# Shaping an antibody against a DUF4186 domain-containing protein

A largely helical surface that mixes charged and polar side chains with hydrophobic ones poses a chemical problem: a binder must cover the oily parts without stranding polar groups away from water. Our target, a DUF4186 domain-containing protein from Bacillota, presents such a site.

Target sequence: MNLTIYNNVINKLQKSKFRSSFKLKQKDIDYINEKGMSMIKRHAVDFINQKLAPANPENDGKQTPMKNHPVFIAMHACACCCRTCLYKWHKIPMNKELTKDEKNYIYGLLIYWIILEYKKHL

Starting antibody Fv: VH: EVQLVESGAEVKKPGSSVKVSCKASGDTSRSFSMSWVRQAPGQGLEWMGGIIPLIGETNYAQKFQGRVTITADESTSTAYMELSSLRSEDTAVYYCARFPANKGTNIEKVLENFVWGQGTTVTVSS VL: QSALTQPASVSGSLGQSVTISCTGSSSDVGNLKFVSWYQQHPGKAPNLMIYDTNRASGVSNRFSGSKSGNTASLTISGLQAEDEADYYCSSRASSNLWVFGGGTKLTVL

Predicted structure:
């Protein structure tokens, strides 16, 4: 995992009022504590495959909830909530299924963001 | 109820390393630091370092930086502390202990995170 | 390195009260976050007595904890013979590191 790349992307995202408004709250920390990080990672893989990976996801993945799951919050904070955002912020092409490398990039960024937010509650 | 069981006593020569294990049972929380605290004969408690297993975050006291390594294996609920370049002044009882990682929202749950192992005696002599 | 300062020893007679202080530096432990008090009898592991102002399960209400500024205090009222032990405060430093005080030996006269 190249943390320099993720740090650069997160720094750019923090300049957006909308993207920087997404944070984990205490109830989200409690959820992570209850489920464990392995389960959160499994959820992240599932949500990426279901909501983002298809070439033409239903409603461009815009049905991604904005709360009530740490991965959903991370997807909005990292501009990984739909294919339009993936194109605009991460230069990931639209209208083709996500590659393994693209999925791994998104997954790594989401998990890294979640860990950074978790540390703010320590 | 959470219990911590440490590995048995060790006798080591100067310059060698020791690795102590700490196995948890009855785990009801993931919001904790698994820490190592040592106590030399007739001396006070000294925090060496800890790991937050949930996120893999480690922190070490400056005195031990470079000599101590703490790891965790969540599949076996076991943490390990390895201390290298042993000297006679490292002779001590080594406790593993759980401390809260954050304050949480339920004081009863937070109090459950304060658990101590029985201690592992490490004797360093030539 | 930051430290928590405790008196080396305190004493009191049966039935009296004693207070053990724990003072942090203003730089690293001045807020005394996650302050804990432990009792340790010879040859045994430490026992949590107080976390912040909350008593651990089974701890007598003779034990109370308080905090003012950068000083935390453990007060033991109605001293009993079994209270004779070593007492340690502990807190988390601002960098998510834990620190222990040097310990206080309580003698019950």

The structures and binding outcomes here are predictions, with no laboratory measurements behind them. HC and LC mark the antibody's heavy- and light-chain residues, and unprefixed residues are the target's. Numbering is sequential along each chain. Each step is made on, and compared with, the running best, and only improvements carry forward.

## The heavy-chain loops

Problem: What does HC R30→S/S31→F do in CDR-H1?

Solution: Predicted binding is reduced. HC R30 hydrogen-bonds to the backbone of N33 and E34 and rests against N33 and G36, while HC S31 grazes N33 and Y118. The variant cannot be placed reliably, so lost reach and added bulk are both only possible causes.

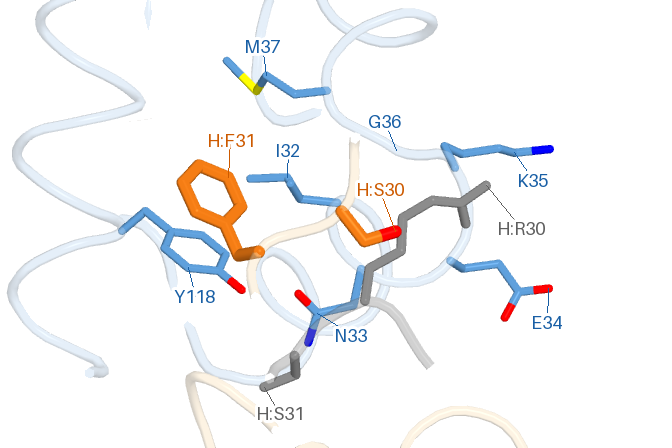
HC R30→S/S31→F near N33, E34, G36 and Y118, with old side chains gray, new ones orange and target residues blue. These views use one predicted model apiece and draw its polar contacts as dashes; the text follows the consensus of the predictions, so the two can differ.

Problem: How does HC I55→Q/E57→Q fare in CDR-H2?

Solution: It is predicted to be strongly deleterious. HC I55 lies against Y118 and K119, and HC E57 forms a salt bridge with K119. No dependable model emerges, but the glutamines remove both hydrophobic surface and negative charge, either of which could matter.

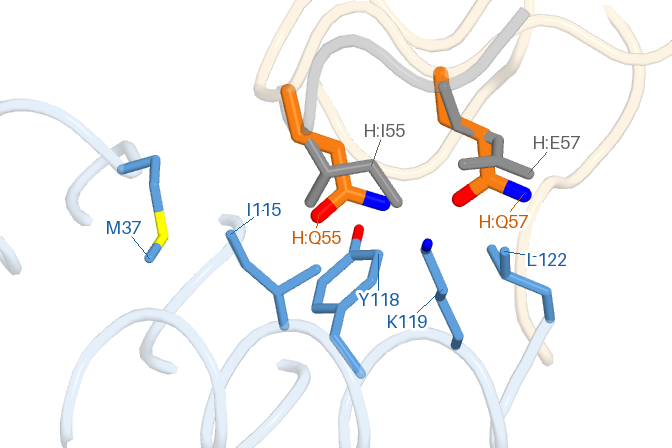
HC I55→Q/E57→Q beside I115, Y118 and K119.

Problem: What follows from HC R30→A/N102→R, in CDR-H1 and CDR-H3?

Solution: Predicted binding is weaker, and the new geometry is uncertain. Alanine cannot supply the side-chain hydrogen bonds of HC R30. HC N102 brushes I29, N33, Y118, H121 and L122, among which a long cation may fit poorly.

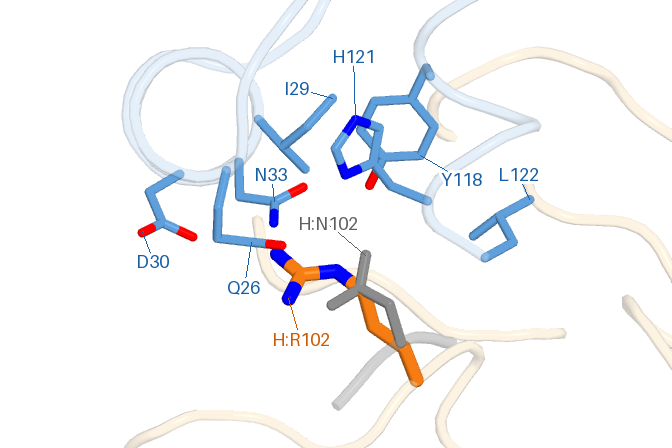
HC N102→R among I29, N33, Y118 and H121.

Problem: What about HC L54→Y/A101→R, in CDR-H2 and CDR-H3?

Solution: This pair is predicted to diminish binding greatly. HC L54 nestles against G36, M37 and Y118, and HC A101 just reaches L122. Either larger replacement might crowd the interface, though no trustworthy structure shows this.

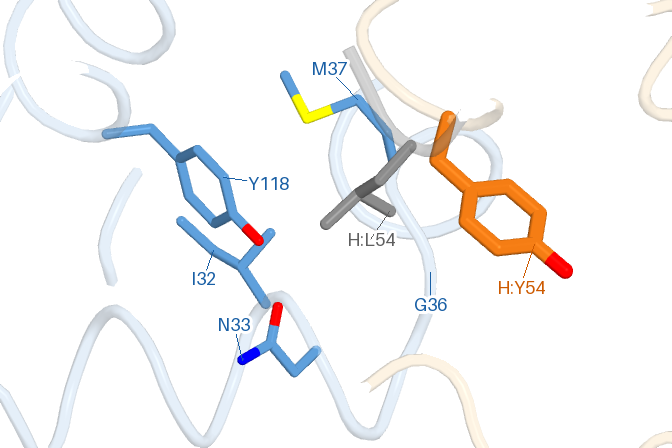
HC L54→Y beside G36, M37 and Y118.

Problem: What happens with HC E57→D alone, in CDR-H2?

Solution: Predicted binding is improved, and this variant becomes the running best. Aspartate keeps the salt bridge with K119 and now also packs against it. Being one methylene shorter, it may hold the same charge in a snugger, less flexible arrangement.

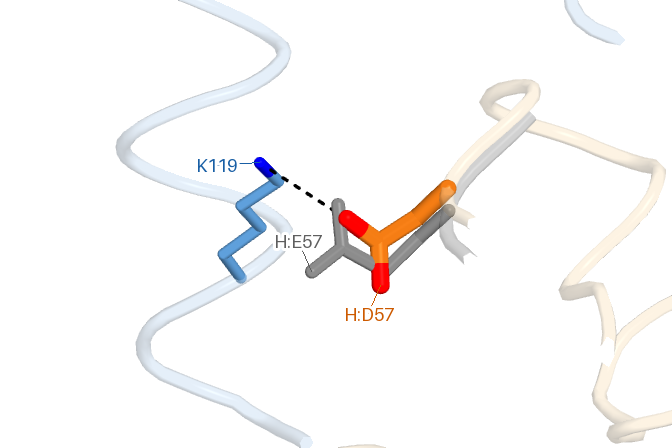
HC E57→D next to K119.

## Around N33, Y118 and the target's C-terminus

Problem: How does HC N102→Y/LC R92→N, spanning both CDR3 loops, affect binding?

Solution: Predicted binding is much weaker. In the running best, HC N102 hydrogen-bonds to Y118, and LC R92 to the backbone of L122. A bulky ring and a shorter amide could disrupt these bonds, but the variant's placement is unresolved.

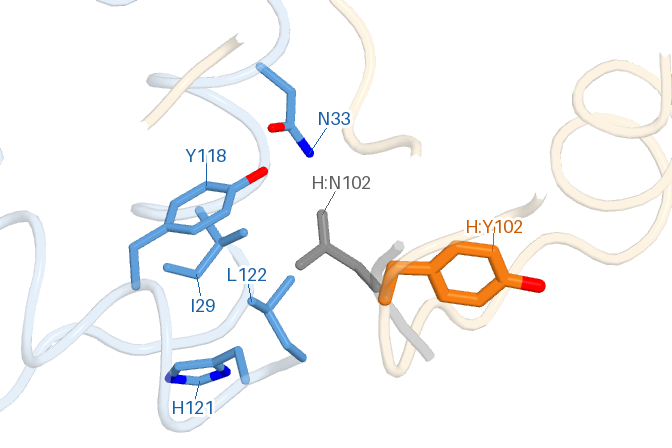
HC N102→Y near N33, Y118 and L122.

Problem: What does HC R30→N do by itself in CDR-H1?

Solution: The change is predicted to be deleterious. Asparagine only skims N33, giving up arginine's packing and its hydrogen bonds to the target backbone. HC L54 also loses its packing with N33. Polarity alone seems insufficient here without arginine's reach or charge.

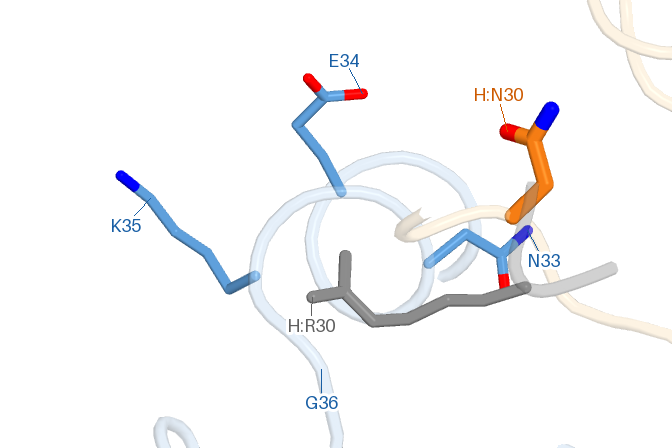
HC R30→N beside N33, E34 and G36.

Problem: What comes of HC S31→Y/LC S95→Y, in CDR-H1 and CDR-L3?

Solution: Predicted binding is sharply reduced. HC S31 lightly touches N33 and Y118, and LC S95 sits against L122. Rings may be too large for these spaces, but without a credible pose that remains an inference.

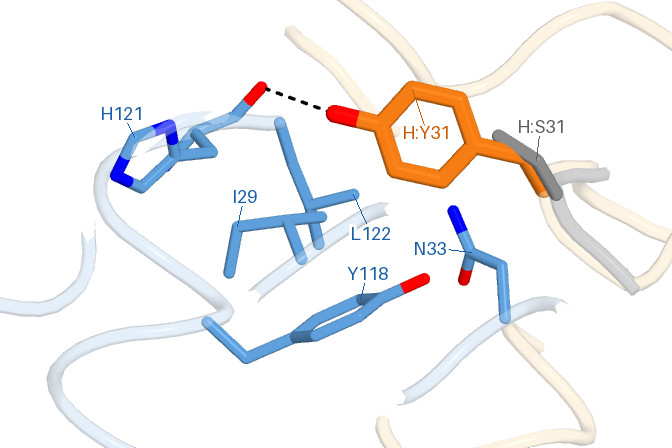
HC S31→Y near N33 and Y118.

Problem: How does HC I55→N/LC R92→E, in CDR-H2 and CDR-L3, compare?

Solution: It is predicted to be highly deleterious, and no reliable complex results. Asparagine offers Y118 and K119 less hydrophobic surface than isoleucine does. Glutamate reverses the charge and cannot donate arginine's hydrogen bond to the L122 backbone. Either could be responsible.

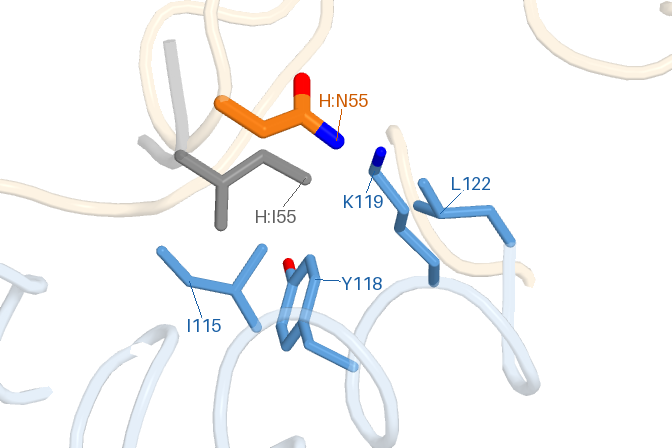
HC I55→N beside I115, Y118 and K119.

Problem: What is the effect of HC R30→Y/LC R92→L, in CDR-H1 and CDR-L3?

Solution: Predicted binding is far weaker. The arginines donate hydrogen bonds to the target backbone, HC R30 at N33 and E34 and LC R92 at L122. Removing both cations may loosen separate parts of the interface, although the resulting arrangement is unclear.

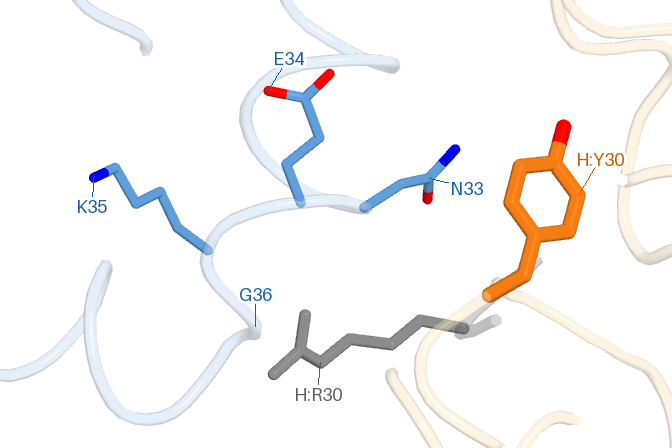
HC R30→Y near N33, E34 and G36.

## CDR-H3 and its neighbouring loops

Problem: What do the hydrophobic replacements HC N102→F/LC S95→I do in the CDR3 loops?

Solution: They are predicted to diminish binding. Phenylalanine loses the hydrogen bond to Y118 and merely grazes L122, while isoleucine packs against L122 as serine does. HC K103 gains packing with L122, but HC I52 loses it, and HC L54 no longer rests on N33. The added hydrophobic bulk apparently fails to repay these losses.

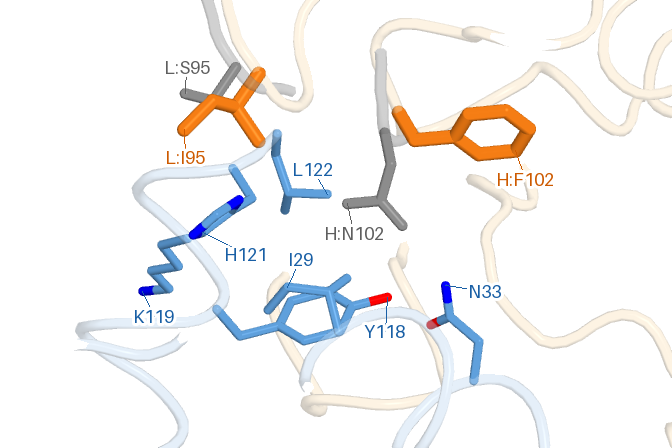
HC N102→F/LC S95→I around N33, Y118 and L122.

Problem: Where does HC D57→E/N102→D, in CDR-H2 and CDR-H3, lead?

Solution: Predicted binding is reduced. The restored glutamate makes no salt bridge here, only brushing K119 and L122, and HC D102 loses the hydrogen bond to Y118. HC S31 bonds to Y118 instead, while HC R30 loses its bonds to N33 and E34 and its packing with G36. Even modest changes seem able to shift neighbouring loops.

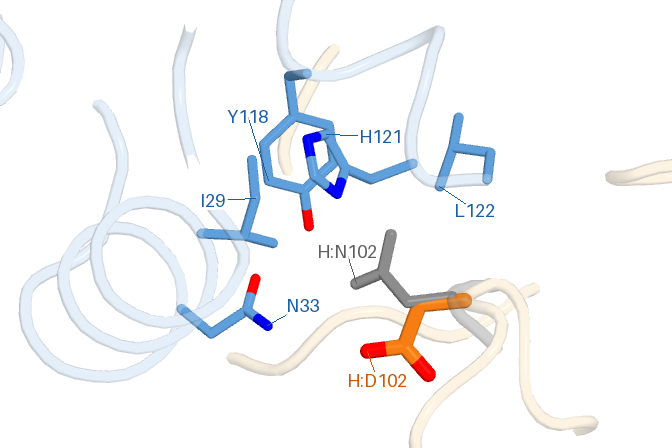
HC N102→D among N33, Y118, H121 and L122.

Problem: How does HC G104→S/LC R92→K fare in the CDR3 loops?

Solution: The pair is predicted to be beneficial and joins the running best. Neither glycine nor serine at HC 104 makes a lasting target contact, and lysine trades arginine's hydrogen bond to L122 for a faint touch. The contacts do not explain the gain.

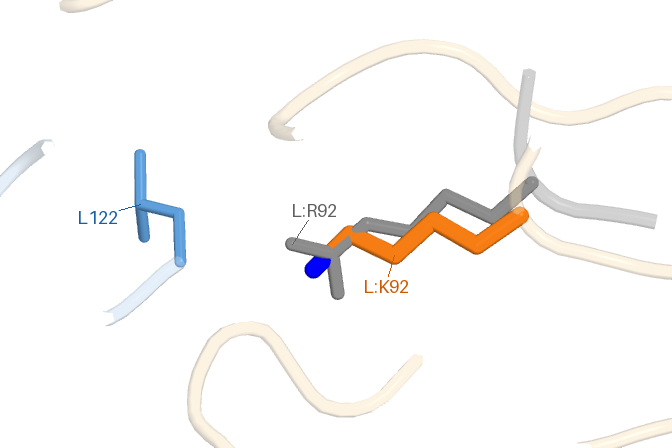
LC R92→K beside L122.

## CDR-H1

Problem: What results from HC S29→Y/S31→G?

Solution: Predicted binding is stronger, and both changes are kept. HC S29 has no steady partner, whereas tyrosine hydrogen-bonds to N33 and lies against N33 and E34. HC G31, like serine, only skims N33 and Y118. HC R30 exchanges its earlier hydrogen bonds for a backbone-to-backbone bond with N33, HC T105 gains a hydrogen bond to D30, and HC L54 loses its packing with N33. Tyrosine's reach plausibly helps, but so might glycine's flexibility.

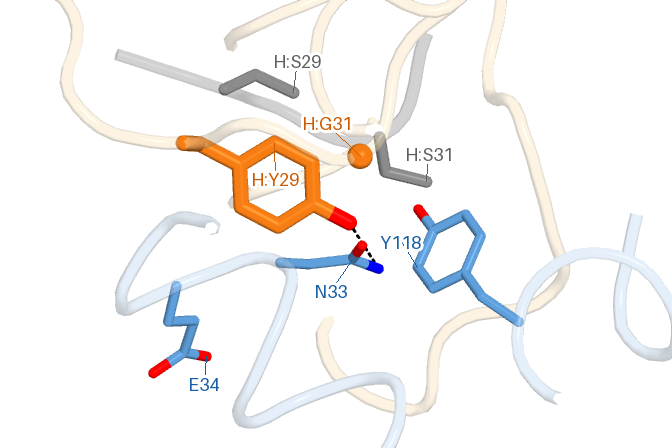
HC S29→Y/S31→G near N33, E34 and Y118.

## The whole interface

The overall best carries HC S29→Y/S31→G/E57→D/G104→S and LC R92→K. Its predicted binding is far stronger than the starting design's, and its interface is modelled with confidence.

Final sequence: VH: EVQLVESGAEVKKPGSSVKVSCKASGDTYRGFSMSWVRQAPGQGLEWMGGIIPLIGDTNYAQKFQGRVTITADESTSTAYMELSSLRSEDTAVYYCARFPANKSTNIEKVLENFVWGQGTTVTVSS VL: QSALTQPASVSGSLGQSVTISCTGSSSDVGNLKFVSWYQQHPGKAPNLMIYDTNRASGVSNRFSGSKSGNTASLTISGLQAEDEADYYCSSKASSNLWVFGGGTKLTVL

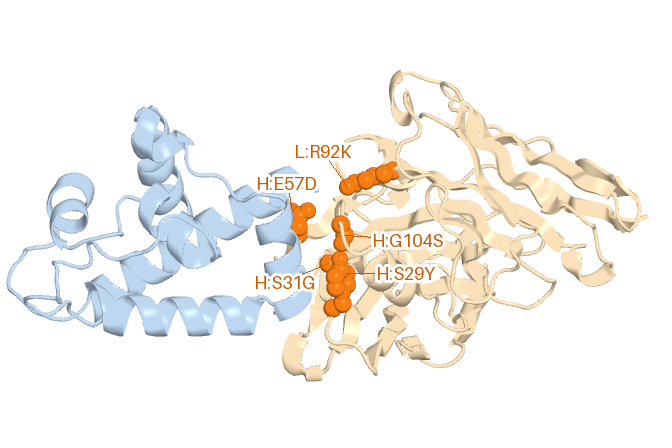
The final complex, with the target pale blue, the binder pale orange and side chains that differ from the start as orange spheres.

What does this target want? The predictions favor aliphatic side chains in CDR-H2: HC I52 against L122, HC L54 against I32, G36, M37 and Y118, and HC I55 against I115, Y118 and K119. Beside them, they favor a short acid at HC 57 for K119, the only gain traced to a single change.

Around N33, the favored design combines the long HC R30, aromatic HC Y29 and small HC G31, with the neutral amide of HC N102 bonding to N33 and Y118. HC K103 and HC T105 add hydrogen bonds to Q26 and D30 respectively, and LC N96 rests on L122.

The predictions argue against shortening HC R30. More tentatively, since these changes come in pairs, they disfavor bulky replacements at HC 31, 54, 101 and 102 or LC 95, polar residues at HC 55, an acid at HC 102, and loss of the negative charge at HC 57 or the positive charge at LC 92.